# Reading an antibody interface on S-adenosylmethionine decarboxylase proenzyme

The target is S-adenosylmethionine decarboxylase proenzyme.

Target sequence: MKDGKHLILDLKCCKNMEKLSDTSFIESFLLELVRISEMKAITKPKVLYYEHEVKEESGVTGFVIISDSHISIHTYPTKKALYLDIFSCKQFDVDKIVNYVRETFESCEFEKRLIER

Starting antibody, heavy-chain and light-chain variable domains, each numbered sequentially as shown: VH: EVQLVQSGAEVKKPGESLKISCQAFGYTSTFNSIEWIRQMPGQGLEWIGLIYLGVNVQNYNENFKGQATLSADKSSSTAYLQWSSLKASDTAMYFCARPGPGLAPDLYLAYWGQGTMVTVSS VL: DVVMTQTPLSLPVTPGEPASISCTSGQSLLDYAGNNLLHWYLQKPGQSPKLLIYKASNRASGVPDRFSGSGSGTDFTLKISRVEAEDVGVYFCSQSLVLPYTFGQGTKLEIK

Predicted structure:
């Protein structure tokens, strides 16, 4: 039987480019997401700004290990986009997480995929 | 200075609903939460749940799901606790509280409202 | 849910003498940064709870230095070096590591 879920969330037309490029904000966002989803971070999030040769590919990459797997995020500030992955062996409230992410970044367009594992 | 001001005491009859408020003053951030705690007469503290004022997200203690509803008015920095169909056993002091200026999980309830006494009797 | 157990539940004390309250959690309260997410609150008669100690050993602003906290992981202690009449009330430990947040049963400190 499949016990885990993988949430894949693609956000577009995010209104706040400053949030998308701010590593401190992304770190805070990940830690609060862990609390909201009732998970437990077991390491400090790793969050880096990556300056790419192609400016449109520059952005923040973040990752946090949780007791039941991980959360990752990649932002593209110039594209006003972000990509979030949550894999967990535990139940989590998908709609709550989607609302949190959408309202935090004020996205007007998103795509959600949920995969049972 | 951070301050939490709660609405006044209420006397209710069984079957009635409750809506009490907690207005936050002072510093707030996107990730600030308002926490609700119940204390029945002569008893300890029970965490009811939390709400983030900046986003429409709540977490509930399983024991209070279906009874408590948390909402907020972001423009006035006010959180609300609604309680459906009160019973005499819901007679309690209801507190709101707020974490200090840390990041999760480094959170502790640094600021408390004055409490709202709710008495449910026929 | 993380169970928090306090002892004693009733603590009569002669003014000027020390007092000690124990709090035990059902699981470790250490986070990834080595912080113990265990906090102490005092509820004086007729008042709201107020933060005394956060993260096991840090005194909150305005808390007298006769209050101290210690411990790590699952076992924690609150000590009052010399009890004063104003210290009367109920002391609660609490964990904030995981939801739902949970509290100990409370320890009622009284002057005998």
């Amino acid at each position: 039987m499949k016990d885990g879920k993988h949430l894949i969330l693609d956000l577009k037309c995010c209104k706040n480019m400053e949030k998308l490029s701010d590593t401190s904000f992304i770190e805070s966002f990940l830690l609060e997401l862990v609390r909201i989803s009732e998970m437990k971070a077991i390491t400090k999030p790793k969050v880096l700004y990556y300056e790419h040769e192609v400016k449109e590919e520059s952005g923040v990459t973040g990752f946090v290990i949780i007791s039941d797997s991980h959360i990752s995020i990649h932002t593209y500030p110039t594209k006003k986009a972000l990509y979030l992955d949550i894999f967990s062996c535990k139940q989590f409230d998908v709609d709550k997480i989607v609302n949190y992410v959408r309202e935090t970044f004020e996205s007007c367009e998103f795509e959600k995929r949920l995969i049972e594992r | 200075e951070v301050q939490l001001v709660q609405s006044g005491a209420e006397v209710k009859k069984p079957g009635e609903s409750l809506k009490i408020s907690c207005q936050a003053f002072g510093y707030t951030s996107t990730f600030n939460s308002i926490e609700w705690i119940r204390q029945m007469p002569g008893q300890g503290l029970e965490w009811i749940g939390l709400i983030y004022l900046g986003v429409n997200v709540q977490n509930y203690n399983e024991n209070f799901k279906g009874q408590a509803t948390l909402s907020a008015d972001k423009s006035s920095s006010t959180a609300y606790l609604q309680w459906s169909s009160l019973k005499a056993s819901d007679t309690a002091m209801y507190f709101c509280a707020r974490p200090g200026p840390g990041l999760a999980p480094d959170l502790y309830l640094a600021y408390w409202g004055q409490g709202t006494m709710v008495t449910v009797s026929s | 849910d993380v169970v928090m157990t306090q002892t004693p539940l009733s603590l009569p004390v002669t003014p000027g003498e020390p007092a000690s309250i124990s709090c035990t959690s059902g699981q470790s309260l250490l986070d990834y940064a080595g912080n113990n997410l265990l906090h102490w609150y005092l509820q004086k008669p007729g008042q709201s709870p107020k933060l005394l100690i956060y993260k096991a050993s840090n005194r909150a602003s305005g808390v007298p230095d006769r209050f101290s906290g210690s411990g790590s992981g699952t076992d924690f202690t609150l000590k009052i070096s010399r009890v004063e009449a104003e210290d009367v009330g109920v002391y609660f430990c609490s964990q904030s590591l995981v939801l739902p947040y949970t509290f100990g049963q409370g320890t009622k400190l009284e002057i005998k």

Structures and effects alike are computed, not measured: each complex is modelled, then ranked on its predicted interface.

## CDR-H1 and CDR-H2 beside target Tyr100

In the starting design, heavy-chain Phe31 packs against target Phe25, Ser28, Phe29, Glu32 and Tyr100. Heavy-chain Val57 touches target Ile36, Lys96 and Tyr100, and light-chain Leu97 rests on target Lys40. What happens when Phe31Tyr, Val57Ile and light-chain Leu97Ile arrive together?

Prediction: The variant ranks far lower, so the starting design remains the running best. Tyr31 keeps only Phe25 and Tyr100, while Ile57 gives up Ile36 and reaches Asn99. Ile97 still rests on Lys40. Tyrosine's added polar group may suit this largely aromatic patch less well, but the three replacements cannot be separated.

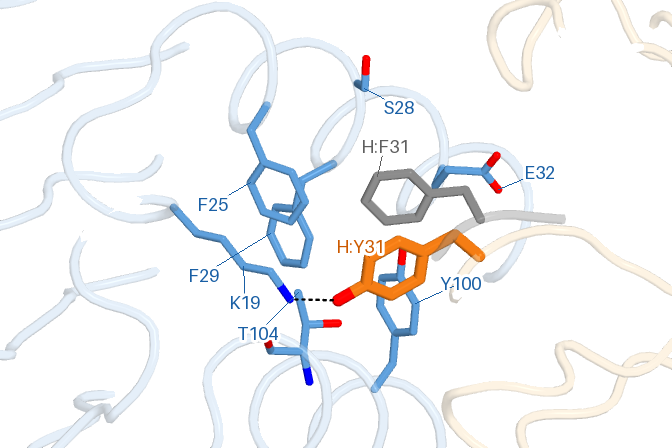
Heavy-chain Phe31Tyr, with the old side chain in gray, the new one in orange and target residues including Phe25, Phe29 and Tyr100 in blue. Only one of the repeated predictions is pictured each time, with dashes for its possible hydrogen bonds; a bond that most other predictions lack is treated as absent in the text.

Heavy-chain Val55, in CDR-H2, packs on target Glu103. How does the single replacement Val55Ser fare?

Prediction: It is strongly disfavored by the calculation, and Val55 stays. Ser55 still touches Glu103 and even meets Tyr100, so the contacts alone do not explain so large a drop. One likely factor is that serine is smaller and more polar, offering less greasy surface.

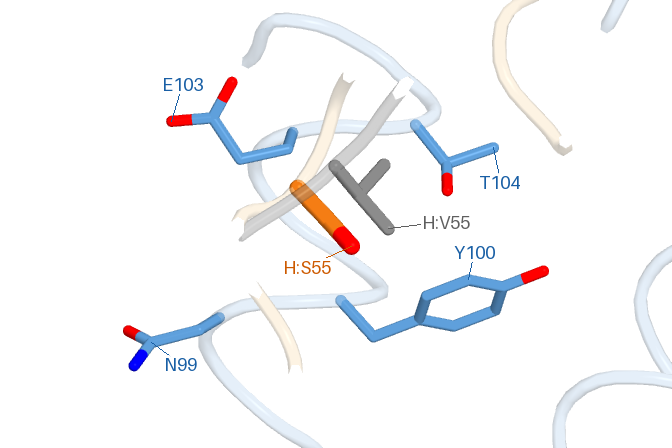
Heavy-chain Val55Ser, with target Asn99, Tyr100, Glu103 and Thr104 drawn.

## CDR-H3 over target Glu27 and Leu31

Heavy-chain Leu103 packs on target Ser28 and Leu31, with the acidic Glu27 close by. What does Leu103Lys do?

Prediction: The replacement is advantageous; the variant ranks higher and becomes the running best, carrying Lys103 forward. Lys103 forms a salt bridge with target Glu27 and a hydrogen bond with Ser24. The probable reason is charge: a positive side chain suits an acidic neighbor in a way leucine cannot.

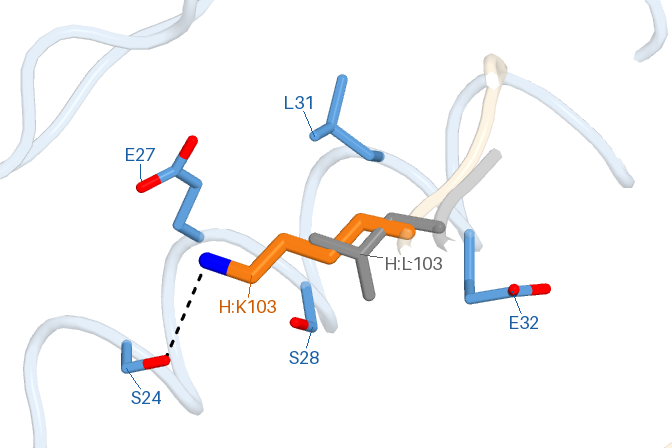
Heavy-chain Leu103Lys, with target Ser24, Glu27, Ser28, Leu31 and Glu32 drawn.

Next to Lys103, heavy-chain Ala104 packs its small methyl group on target Leu31 and Arg35. Can Ala104Gly take its place?

Prediction: The variant ranks lower, and Ala104 is kept. Gly104 makes only a marginal approach to Ser28. Elsewhere, heavy-chain Thr30 loses Phe25 and Ser33 loses its hydrogen bond to Arg35, although some CDR-H2 contacts with Ile36 and Lys96 appear. Glycine has no side chain to pack, which plausibly accounts for part of the loss.

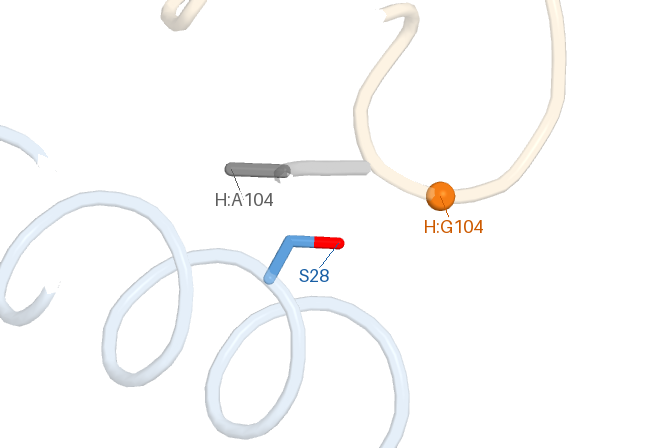
Heavy-chain Ala104Gly, with the old binder laid onto the new pose and target Ser28 drawn.

## The center of the antibody and target Arg35

Light-chain Ala33 lies in CDR-L1 but has no steady contact with the target. Does Ala33Asp matter?

Prediction: Hardly; the replacement is tolerated, with computed binding about level, and the running best keeps Ala33. Asp33 finds no steady target contact either. A position that does not meet the target would be expected to have little direct influence.

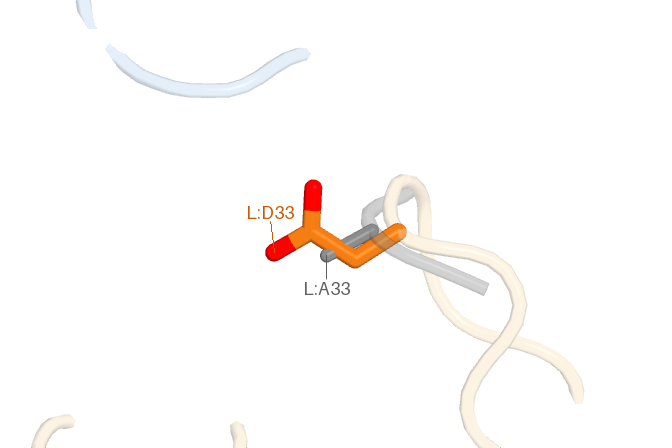
Light-chain Ala33Asp, where no target residue is close enough to be drawn.

Heavy-chain Ser33, in CDR-H1, hydrogen-bonds to target Arg35. Asparagine is also polar, but larger. Is Ser33Asn an adequate substitute?

Prediction: The variant ranks lower, so Ser33 remains. Asn33 only grazes Arg35, and the hydrogen bond is gone, while heavy-chain Asn59 gains one to the backbone of target Ile36. The bulkier side chain may simply fit less well here.

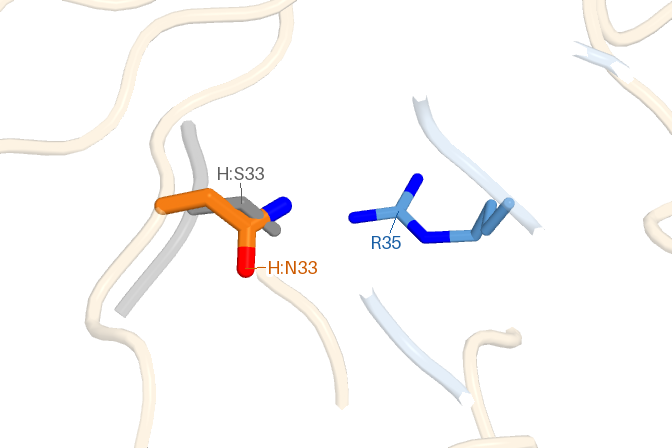
Heavy-chain Ser33Asn, with target Arg35 drawn.

Heavy-chain Pro105, in CDR-H3, makes only a glancing contact with target Leu31. What follows from Pro105Gly?

Prediction: Computed binding goes down, and Pro105 is retained. Gly105 itself merely skims Glu32, but its neighbors change: Lys103 loses the salt bridge with Glu27, and Ala104 no longer packs on Arg35. Glycine is more flexible than proline, so a looser loop is a reasonable inference.

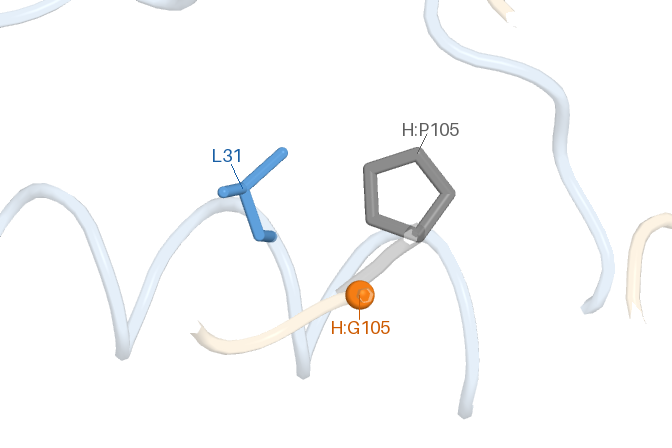
Heavy-chain Pro105Gly, with target Leu31 drawn.

Heavy-chain Glu35, in CDR-H1, forms a salt bridge with target Arg35. Aspartate has the same charge on a shorter side chain. Does Glu35Asp preserve the effect?

Prediction: The ranking is nearly unchanged, and the running best keeps Glu35. Yet the salt bridge itself is lost: Asp35 has no steady target contact, probably because it is shorter. Heavy-chain Tyr52 now hydrogen-bonds to Arg35 and Pro105 packs on Leu31, which may offset the loss.

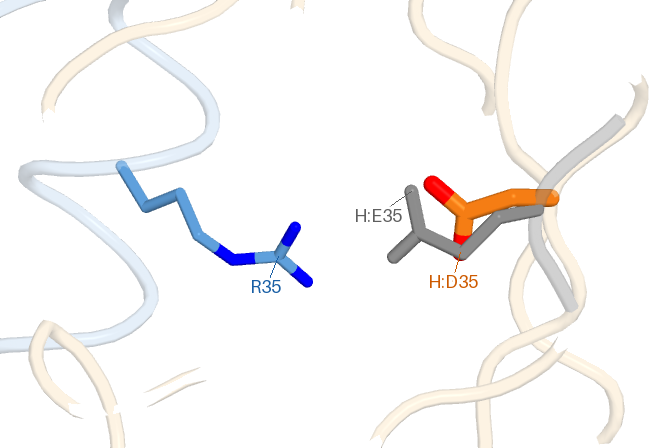
Heavy-chain Glu35Asp, with target Arg35 drawn.

## CDR-H2 and the light-chain loops

Heavy-chain Tyr52 hydrogen-bonds to target Glu32 and packs on Glu32 and Ile36. Val55 packs on Glu103, and light-chain Leu99, in CDR-L3, packs on Arg35. What is the combined effect of Tyr52Leu, Val55Ile and light-chain Leu99Met?

Prediction: The variant ranks higher and becomes the running best, so all three replacements carry forward alongside Lys103. Leu52 packs on Glu32 and Tyr100, Ile55 on Tyr100 and Glu103, and Met99 on Arg35 and Glu38. More nonpolar surface against Tyr100 may help, though credit cannot be divided. Notably, the heavy-chain Ser33 and Glu35 interactions with Arg35 disappear without preventing the gain.

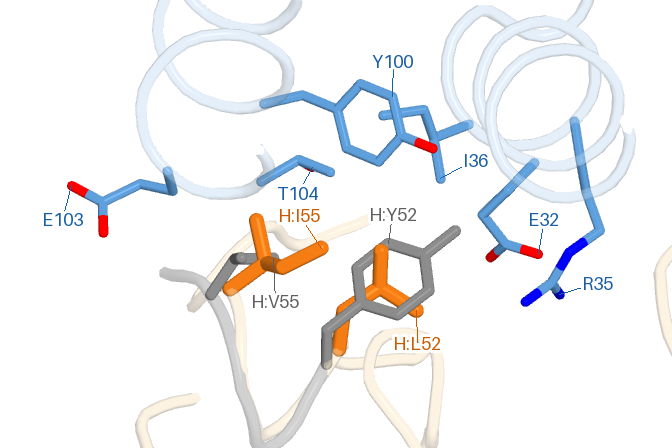
Heavy-chain Tyr52Leu and Val55Ile, with target residues including Glu32, Ile36, Tyr100 and Glu103 drawn.

Phe31 now also touches target Thr104, besides its earlier neighbors. Light-chain Tyr32, in CDR-L1, packs along target Leu31, Ala41, Ile42, Thr43 and Lys44. How does the design respond to heavy-chain Phe31Leu with light-chain Tyr32Val and Met99Ile?

Prediction: It ranks far lower, and the running best stands. The model no longer settles on a trustworthy arrangement, so there are no new contacts to interpret. Both Phe31 and Tyr32 lose an aromatic ring, a plausible cause, but the replacements are not tested apart.

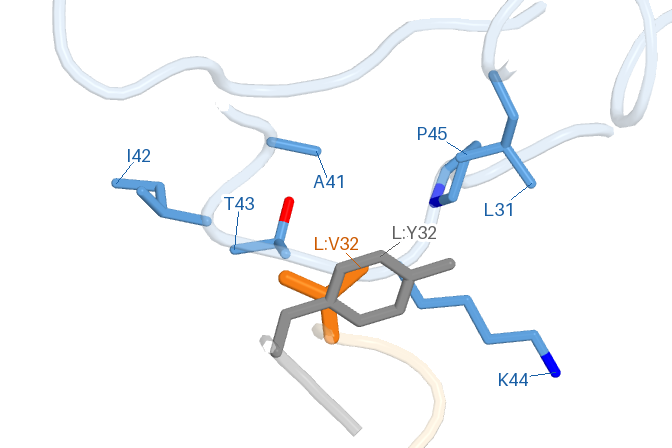
Light-chain Tyr32Val, with target residues including Leu31, Ala41, Ile42 and Lys44 drawn.

Suppose the ring at light-chain position 32 stays and only its hydroxyl goes, as Tyr32Phe. Heavy-chain Leu52Phe and Val57Thr accompany it; Leu52 touches Glu32 and Tyr100, and Val57 touches Ile36, Lys96 and Tyr100. Where does this variant rank?

Prediction: Lower, so none of the three is adopted. Phe32 keeps the full set of tyrosine's packing partners. Phe52 trades Tyr100 for Ile36, and Thr57 keeps only Lys96. The more polar threonine may pack less well than valine, but the trial does not isolate it.

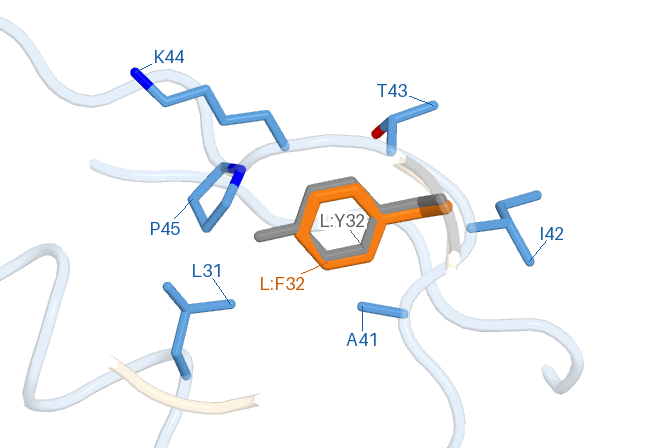
Light-chain Tyr32Phe, with target residues including Leu31, Ala41, Ile42 and Lys44 drawn.

Heavy-chain Leu107, late in CDR-H3, packs on target Arg35. Is Leu107Met any different?

Prediction: Not appreciably; it is tolerated, and the running best keeps Leu107. Met107 still packs on Arg35, as might be expected from another flexible, nonpolar side chain. The Glu35 salt bridge with Arg35 returns, with no clear benefit to the ranking.

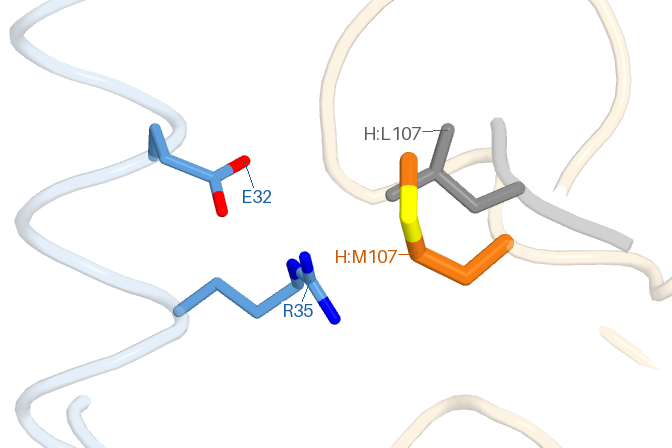
Heavy-chain Leu107Met, with target Glu32 and Arg35 drawn.

## CDR-H1 and CDR-L1 at the helix and the loop

Phe31 is surrounded by target Phe25, Ser28, Phe29, Glu32, Tyr100 and Thr104. What if it becomes polar, as Phe31Asn, together with heavy-chain Val57Ile and light-chain Tyr32Phe?

Prediction: The combination is disfavored, and the running best is unchanged. Asn31 has no steady target contact, and Ile57 loses Ile36 and Tyr100, meeting Lys96 and Asn99. Phe32 packs as tyrosine did and adds Pro45. Lys103 also loses its salt bridge with Glu27. A small polar side chain is a likely mismatch for the aromatic patch, though the blame remains shared.

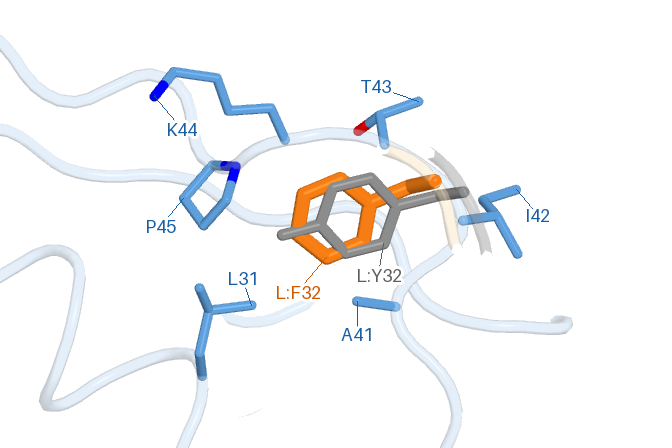
Light-chain Tyr32Phe, with target residues including Leu31, Ile42, Lys44 and Pro45 drawn.

Phe31Arg puts a positive charge at that same place. Light-chain Tyr32Leu and Tyr101Trp come with it; Tyr101, in CDR-L3, hydrogen-bonds to target Arg35. Does the trio hold together?

Prediction: This variant ranks far lower and is not carried forward. Its modelled pose is too uncertain for contacts to be read. Charge at position 31 and a lost ring at position 32 could each contribute, but nothing here separates them.

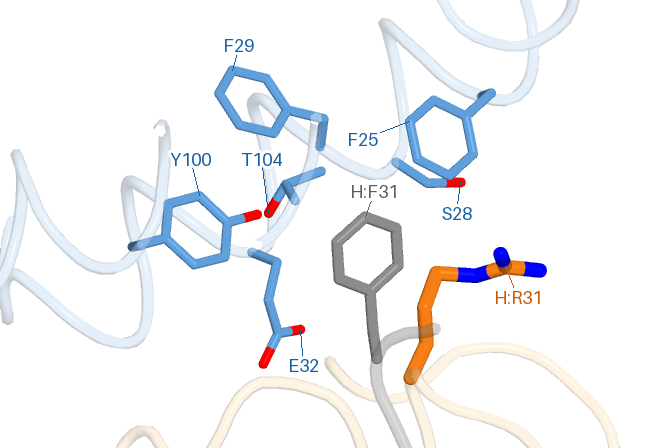
Heavy-chain Phe31Arg, with the variant laid onto the earlier design's pose and target residues including Phe25, Phe29 and Tyr100 drawn.

Light-chain Tyr32Glu would bring a negative charge near target Lys44. It is combined with light-chain Tyr101Phe and heavy-chain Thr30Ser, where Thr30 packs on target Phe25. Could the charge compensate for the missing ring?

Prediction: The set as a whole is predicted to be severely damaging, and the running best stays. Again no reliable arrangement emerges. Glutamate cannot supply tyrosine's aromatic surface, which may matter more than its charge, but the other replacements could also contribute.

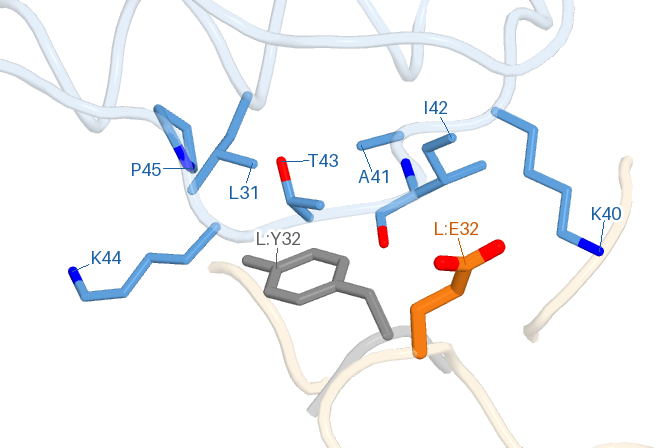
Light-chain Tyr32Glu, with the variant laid onto the earlier design's pose and target residues including Leu31, Ile42 and Lys44 drawn.

Heavy-chain Asn59 hydrogen-bonds to target Glu38, Lys96 and the backbone of Ile36, on which it also packs. How do Asn59Asp, heavy-chain Leu107Tyr and light-chain Tyr32Lys fare together?

Prediction: They rank far lower, and all three are left out. The pose is not dependable enough to assign contacts. Asp59 would place a negative charge near Glu38, one possible source of repulsion, but the individual effects remain unknown.

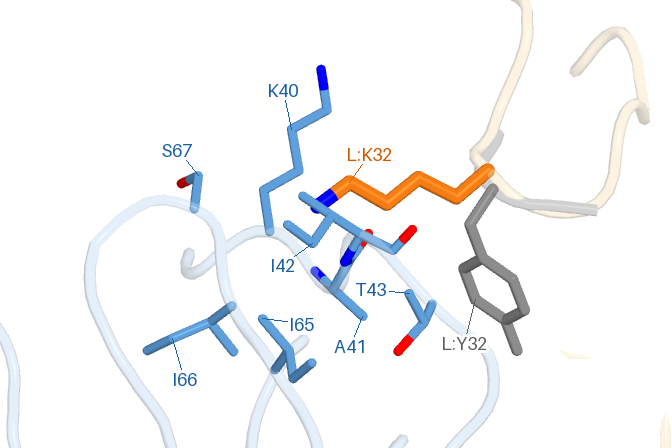
Light-chain Tyr32Lys, with the variant laid onto the earlier design's pose and target residues including Ala41, Ile42 and Thr43 drawn.

## The assembled interface

The overall best is the design carrying heavy-chain Leu103Lys, Tyr52Leu and Val55Ile with light-chain Leu99Met. It ranks far higher than the start, and its interface is modelled with confidence.

Final antibody: VH: EVQLVQSGAEVKKPGESLKISCQAFGYTSTFNSIEWIRQMPGQGLEWIGLILLGINVQNYNENFKGQATLSADKSSSTAYLQWSSLKASDTAMYFCARPGPGKAPDLYLAYWGQGTMVTVSS VL: DVVMTQTPLSLPVTPGEPASISCTSGQSLLDYAGNNLLHWYLQKPGQSPKLLIYKASNRASGVPDRFSGSGSGTDFTLKISRVEAEDVGVYFCSQSLVMPYTFGQGTKLEIK

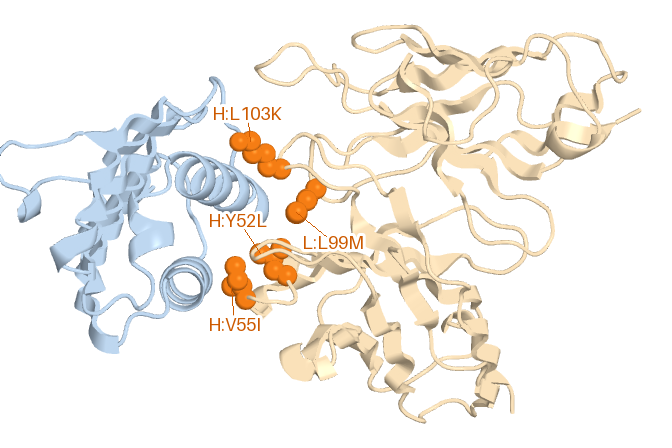
The whole final complex, with the target in pale blue, the binder in pale orange and the side chains that differ from the start as orange spheres.

## What this target wants from a binder

The predictions favor an aromatic anchor at each side. Heavy-chain Phe31 sits among target Phe25, Phe29 and Tyr100, and every variant that replaces it ranks lower, though always in combination. Light-chain Tyr32 covers Leu31 and the loop from Ala41 to Lys44. Sets that remove its ring rank far lower; those with phenylalanine fall less, so the ring seems to matter, while the hydroxyl's role is unresolved.

Between them, CDR-H2 favors nonpolar side chains: isoleucine at 55, with serine there clearly disfavored, and probably leucine at 52 and valine at 57. Asn59 is best kept for its hydrogen bonds, although its only replacement is tested in company.

In CDR-H3, the clearest single lesson is a positive charge at 103 facing target Glu27. Ala104 and Pro105 are worth keeping, since glycine ranks lower at either. Leucine or methionine serves at 107.

Around target Arg35, heavy-chain Ser33 is preferred to asparagine, but the Glu35 salt bridge looks dispensable. What to avoid, then, is polar or charged side chains in the aromatic patch, loss of the ring at light-chain 32, and glycine in the CDR-H3 stretch beside Lys103.